User: The target is cobalt-precorrin 5A hydrolase / precorrin-3B C17-methyltransferase from an unclassified Streptomyces, possibly just one domain.

Target sequence: MLADAPRSAHLGTLVVGVGASRGVCADEVAGLVLEVLREAGLPVGAVAELVTVAPKVREPGIVGAAARLGLPLRAHPAEVLARVAVPHPSGAALAALGTPSVAEAAALVGGGQLLVPKRKSRPRDGHPSMATCALVRRPVGTVA

Starting nanobody, numbered sequentially: EVQLVESGGGLVQAGGSLRLSCVASGIIFSLNFTAWYRQPPGNERDWVATISLDTPDYADSVKGRFTVSRDNAKNTLYLQMNSLEPEDTATYYCWDILRNIWGQGTLVTVSS

Structure prediction before any mutation:
């Protein structure tokens, strides 16, 4: 099946973990992902997937961001993410979802190098941040 | 296995309308999280529209002219395209976001 453009030259080595509050708009999530990639000097084409926690995988803002960016969206159960060691745990995420940080744990669940630790969005209209994101380079190279 | 099949493309004059369909076959699921993309000749794919549950979202270039909708009883996603312009010429793809499944595409050509 060759309907899509080919994968990037980097073979999609990056994973972006995302967390969000209920009702976040897709612009806020997509904008944060792009900001984090720009900070790292890396193209969106190098991203293999967005990752989040299972209760959030149907959040329309997260799905909408995946749609706008053209990135697959994957989720893991909260109990799987709870085992992931993260540099910036969140008491709120632990209390609500049973995981120490949705963005960092989702990004790190497959292993790899944390390139950008948890970042909060900065909404243009000044409302409180409703999105978080982290960027990981996955361990290379079991399968292209 | 789930497959998506687009149809409804063709040649249309500028200012005209087309309705594209994307039919899902295989395991019967709702098409609650689906998108339309398009690839103009010689260019990269561009996002066109998304429907997440019942909430549509549109690229600025098509807002007001295109409408996405869904009929879950028929496992079909629609894209109504009005006021077509030559710049809308592209192969149009539907995408089931959560299953990460793309259709094969349907070609739309808008002549001046």

Advisor: All structures and shifts in binding discussed here are computed predictions that no measurement has confirmed.

User: What does I97Y+L98Y do?

Advisor: The predicted effect is strongly negative. In the binder's CDR3, Ile97 rests against target Val63 and Ala67, and Leu98 against target Arg58. With two tyrosines, the candidate has no reliable pose. The rings may be too bulky, though neither change is tested alone.

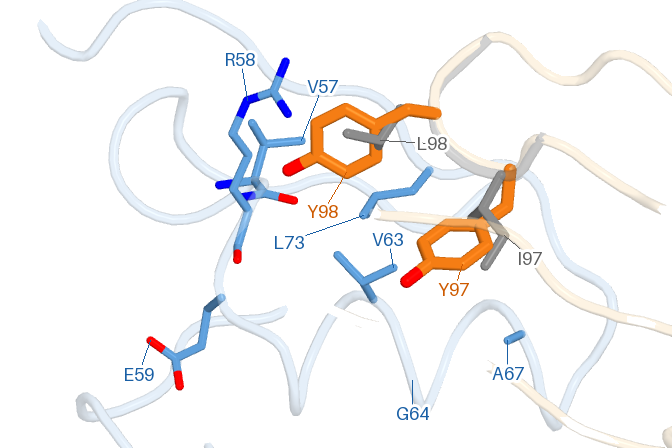
I97Y+L98Y overlaid on the starting pose near target Arg58, Val63 and Ala67, with old side chains gray, new ones orange and target residues blue. In every panel, a dashed line is a polar contact in that particular model; the text counts only contacts that most of the models share.

User: What about F33Y+L98Y?

Advisor: This also has a large negative predicted effect. The binder's Phe33, in CDR1, lies against target Arg58 and Val63, and Leu98 shares Arg58. No dependable pose emerges after the changes. Both candidates contain Tyr98, which makes it a suspect without clearing the added hydroxyl at 33.

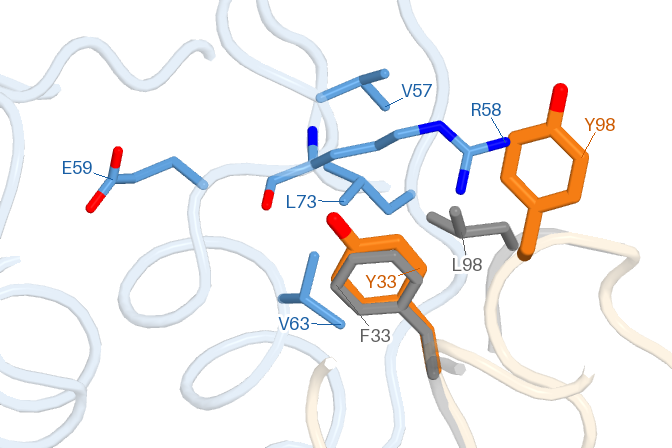
F33Y+L98Y overlaid on the starting pose near target Val57, Arg58 and Val63.

User: And L53Y?

Advisor: The predicted effect is strongly positive, and this candidate becomes the current lead. In the binder's CDR2, Leu53 only grazes target Pro60, whereas Tyr53 settles against it. Aromatic rings pair well with proline, which may explain the gain. The binder's Leu98 also picks up target Val63.

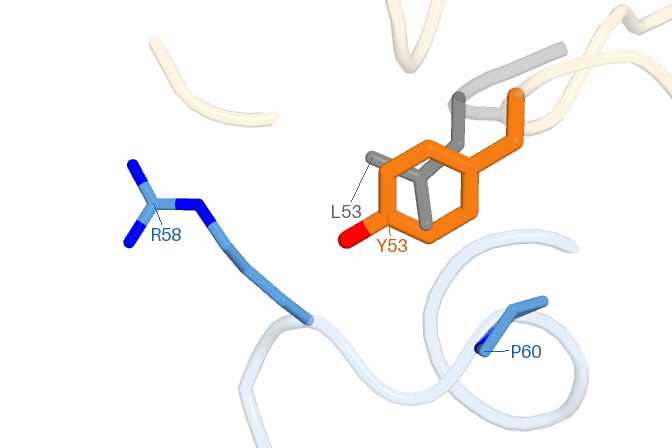
L53Y beside target Arg58 and Pro60.

User: How does S52A+L98V+R99E fare on that lead?

Advisor: Its predicted effect is large and negative. The binder's Ala52, in CDR2, keeps serine's contact with target Pro60 and adds Val63, but Val98 gives up Arg58 and Val63 and only brushes Val57, Leu73 and Arg74. Binder position 99 has no stable contact with either charge. The pose shifts, taking Tyr53 from Pro60 to Arg58, and no single change can be blamed.

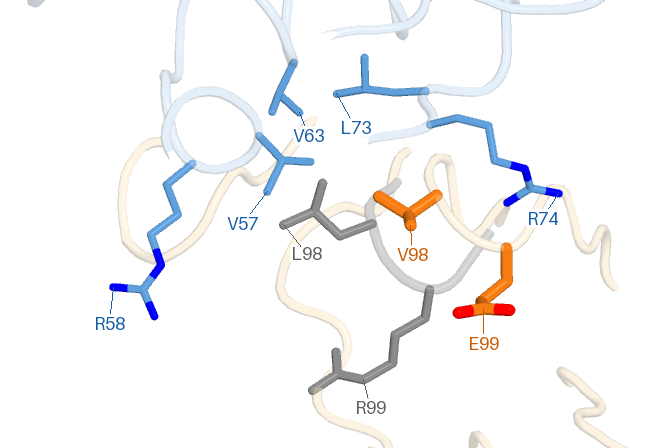
L98V+R99E from this candidate, with target Val57, Arg58, Val63, Leu73 and Arg74.

User: What if L98V is made alone?

Advisor: The effect is again predicted to be strongly negative. Leu98 reaches target Arg58 and Val63 in the current lead, and with valine there is no trustworthy pose. This version of the binder seems to depend on leucine's extra length.

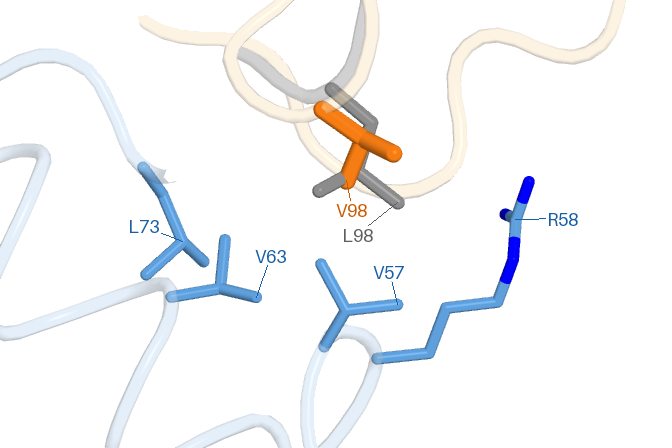
L98V near target Val57, Arg58, Val63 and Leu73.

User: What happens with F33L+D57S?

Advisor: A large negative effect is predicted. The binder's Leu33 keeps target Val63 but loses phenylalanine's contact with Arg58. In CDR2, Asp57 forms a salt bridge with target Arg68, while neutral Ser57 finds no lasting partner. The pose moves, and Tyr53 leaves target Pro60. Either change could be responsible.

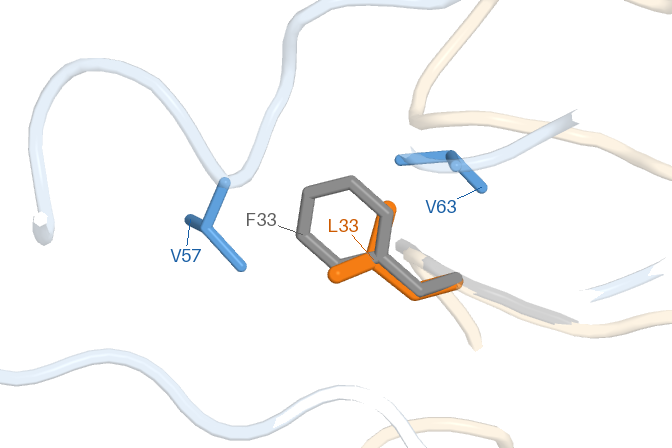
F33L near target Val57 and Val63, with the old binder overlaid on the new pose.

User: And T50I+D57G+I97T?

Advisor: The prediction is strongly negative, with no credible pose. The changes enlarge the binder's CDR2 residue 50 against target Ala67, remove the salt bridge to Arg68, and put a hydroxyl where Ile97 meets nonpolar Val63 and Ala67. Their contributions cannot be separated.

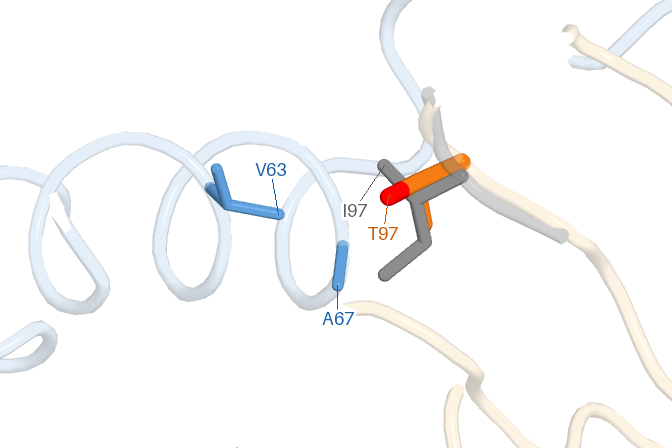
I97T from this candidate, overlaid on the lead's pose near target Val63 and Ala67.

User: What does F33N do?

Advisor: It has a large negative predicted effect. Phe33 covers target Arg58 and Val63, and small, polar asparagine leaves the binder without a settled pose. The ring's nonpolar surface probably matters in this lead.

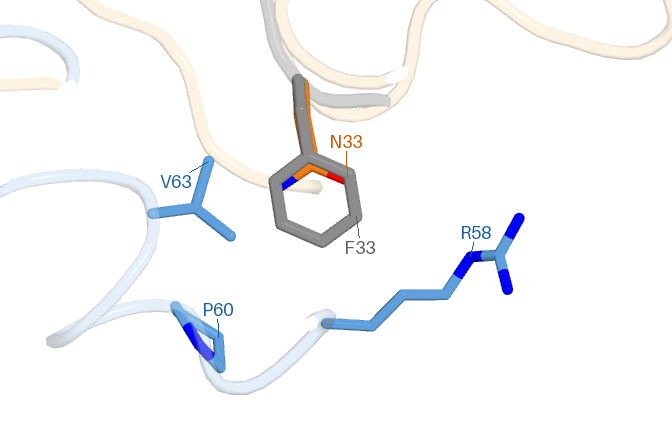
F33N overlaid on the lead's pose near target Arg58, Pro60 and Val63.

User: How about A35W+S52V?

Advisor: The predicted effect is strongly negative, despite new contacts. The binder's Ala35, in CDR1, hardly reaches target Ala67, while Trp35 presses on both Ala67 and Val63. Val52 adds Val63 to its Pro60 contact. However, the pose shifts: framework Tyr37 loses its hydrogen bond to target Gly70's backbone, and CDR3 Trp95 leaves Ala67. The added bulk may displace existing contacts.

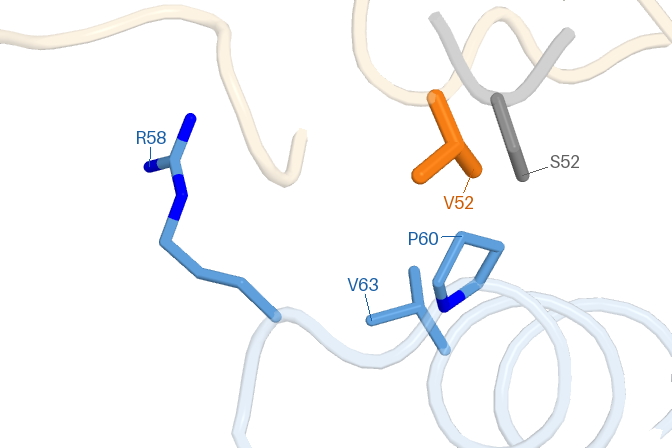
S52V from this candidate, with target Arg58, Pro60 and Val63.

User: And D57A alone?

Advisor: Here too the predicted effect is large and negative. Alanine cannot replace the salt bridge from the binder's Asp57 to target Arg68, and no reliable pose remains. This isolated change suggests that the charge pair helps anchor the binder.

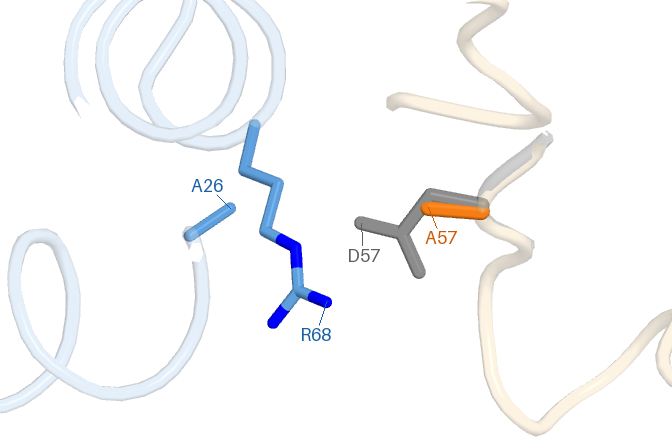
D57A overlaid on the lead's pose near target Ala26 and Arg68.

User: What comes of T50N+S52T?

Advisor: The predicted effect is positive, making this the current lead. The binder's Asn50 stays against target Ala67, while Thr52 touches Val63 as well as Pro60, plausibly through its extra methyl group. Tyr53 moves from Pro60 to Arg58, Thr55 takes up Pro60, and framework Trp47 gains Ala67. Meanwhile, Ile97 loses Val63 and Leu98 loses Arg58. The credit belongs to the pair.

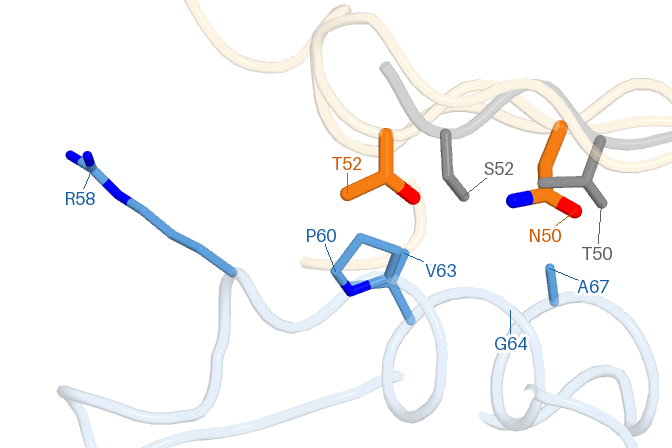
T50N+S52T with target Arg58, Pro60, Val63 and Ala67.

User: What about Y53F+I97T+N100F?

Advisor: A strongly negative effect is predicted, with no dependable pose. In the current lead, Tyr53 lies against target Arg58 and hydrogen-bonds to it. Ile97 contacts target Ala67 and Pro72 and makes a backbone hydrogen bond with Leu73, while CDR3 Asn100 touches Pro72. The lost hydroxyl, the smaller and more polar residue 97, or the new ring at 100 could each contribute.

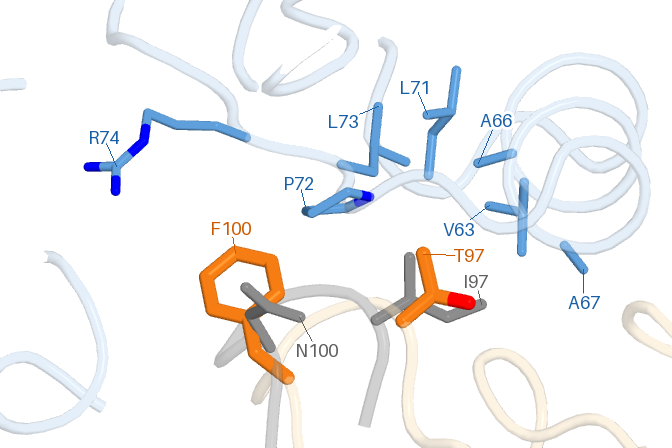
I97T+N100F from this candidate, near target Ala67, Pro72 and Leu73.

User: How does F33N behave on this lead?

Advisor: Its predicted effect is strongly negative here as well. Phe33 still rests on target Arg58 and Val63, and asparagine again yields no convincing pose. The changes at binder positions 50 and 52 do not make the ring dispensable.

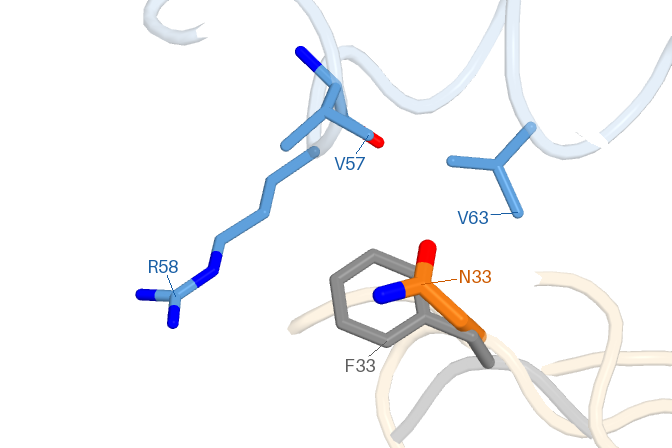
F33N near target Val57, Arg58 and Val63.

User: And F33N+T52A+L98V?

Advisor: The predicted effect is positive, and this becomes the current lead. The binder's Asn33 gives up target Arg58 but keeps Val63 and hydrogen-bonds to the backbone of Val57. Ala52 retains Pro60 and Val63. Leu98 lies against target Leu73 in the preceding lead, and Val98 merely skims it.

F33N and L98V are each unfavorable alone in earlier leads, so context matters. Smaller neighbors may let Asn33 reach the target backbone, but no candidate isolates that explanation.

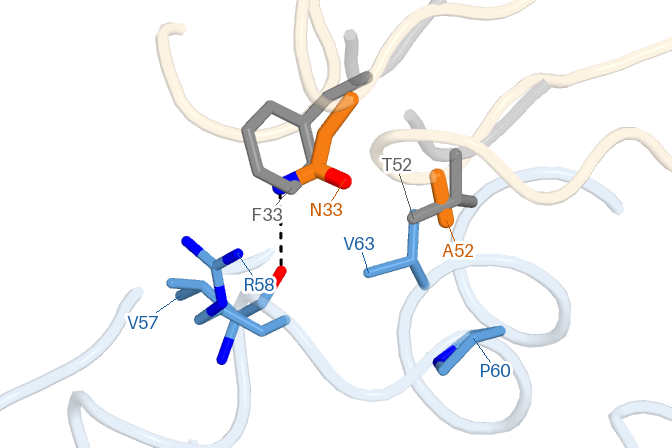
F33N+T52A from this candidate, with target Val57, Arg58, Pro60 and Val63.

User: What does Y53F do by itself?

Advisor: The predicted effect is large and negative. The binder's Tyr53 leans on target Arg58, and removing only its hydroxyl leaves no reliable pose. The hydrogen bond seen in the preceding lead hints at a polar role, but this lead shows only packing there, so its contacts do not fully explain the loss.

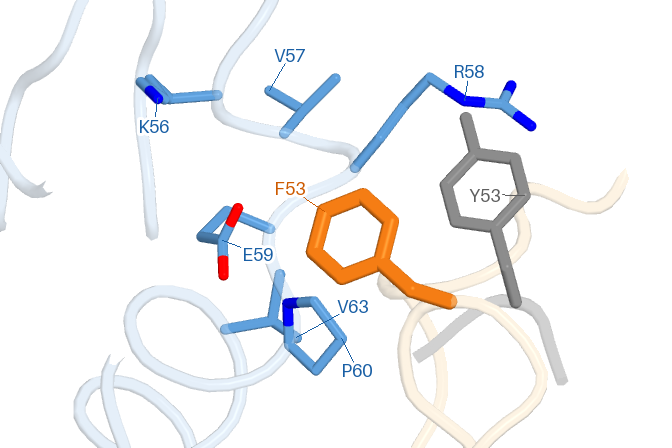
Y53F overlaid on the lead's pose near target Arg58, Glu59 and Pro60.

User: And W95V?

Advisor: That change has a strongly negative predicted effect. The binder's Trp95 spans target Ala67 on a helix and Gly70, Leu71 and Pro72 in the following loop. Valine is probably too small to cover that surface, and the candidate has no settled pose.

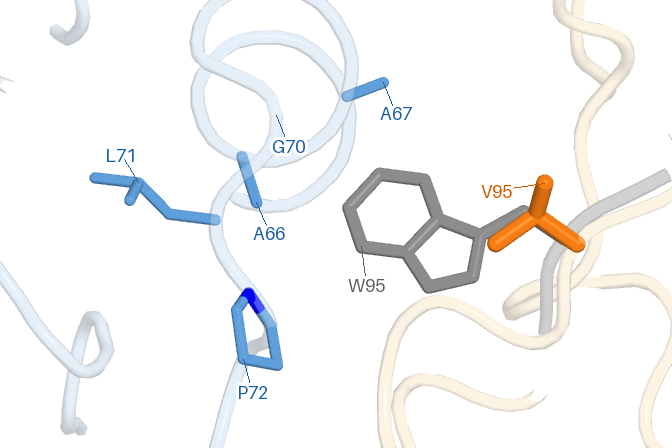
W95V overlaid on the lead's pose near target Ala67, Gly70, Leu71 and Pro72.

User: What about N33L?

Advisor: The effect is predicted to be negative, though less severely. The binder's Leu33 keeps target Val63 but loses the hydrogen bond to Val57's backbone. The two side chains are similar in size, so asparagine's amide appears to be what helps in this setting.

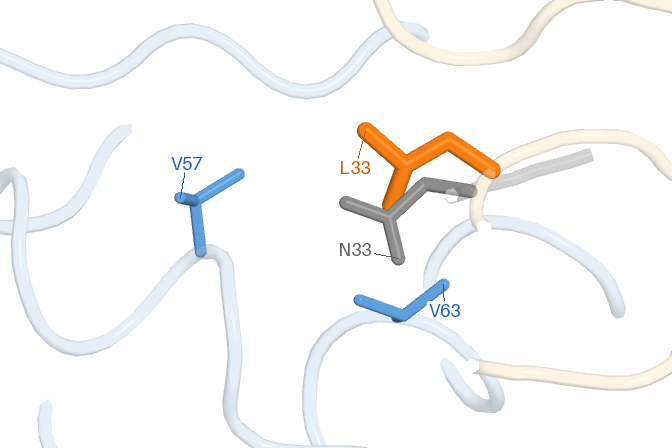
N33L beside target Val57 and Val63.

User: Which design is best overall?

Advisor: It is the current lead, which carries F33N+T50N+S52A+L53Y+L98V. It has a confidently modelled interface and a large positive predicted effect relative to the start.

Its sequence is: EVQLVESGGGLVQAGGSLRLSCVASGIIFSLNNTAWYRQPPGNERDWVANIAYDTPDYADSVKGRFTVSRDNAKNTLYLQMNSLEPEDTATYYCWDIVRNIWGQGTLVTVSS

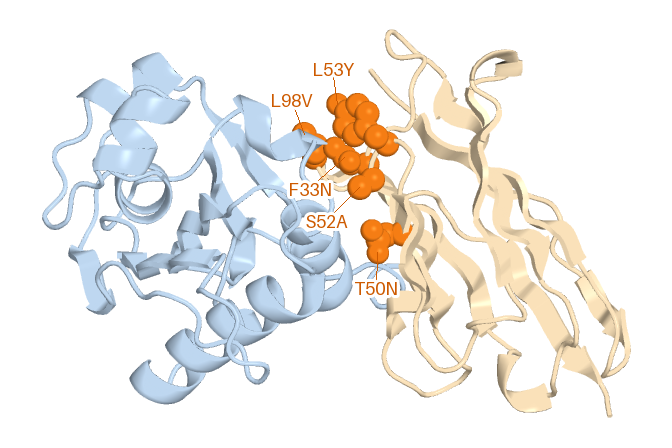
The whole final complex, with the target pale blue, the binder pale orange and side chains that differ from the start as orange spheres.

User: So what does this target want from a binder?

Advisor: The predictions favor an acidic residue at binder position 57 to pair with target Arg68, a broad tryptophan at 95 across Ala67 and the Gly70 to Pro72 loop, and tyrosine at 53 against Arg58. Position 33 needs to cover target Val63, with phenylalanine in the earlier leads or, alongside Ala52 and Val98, an asparagine that also bonds to Val57's backbone.

In the best model, small Ala52 fits against target Pro60 and Val63, Thr55 meets Pro60, and Asn50 meets Ala67. Ile97 and Asn100 flank target Pro72, with Ile97 also bonding to Leu73 through the backbone. Framework Tyr37 and Trp47, both untested, hold the target's Ala67 region.

The predictions argue against neutralizing Asp57, shrinking Trp95 or removing Tyr53's hydroxyl. Added bulk at binder positions 35, 97, 98 and 100 also fares poorly, though it is tested only in combinations. Asn33 and Val98 are favored only together with Ala52 and Asn50, so neither should be assumed to help alone.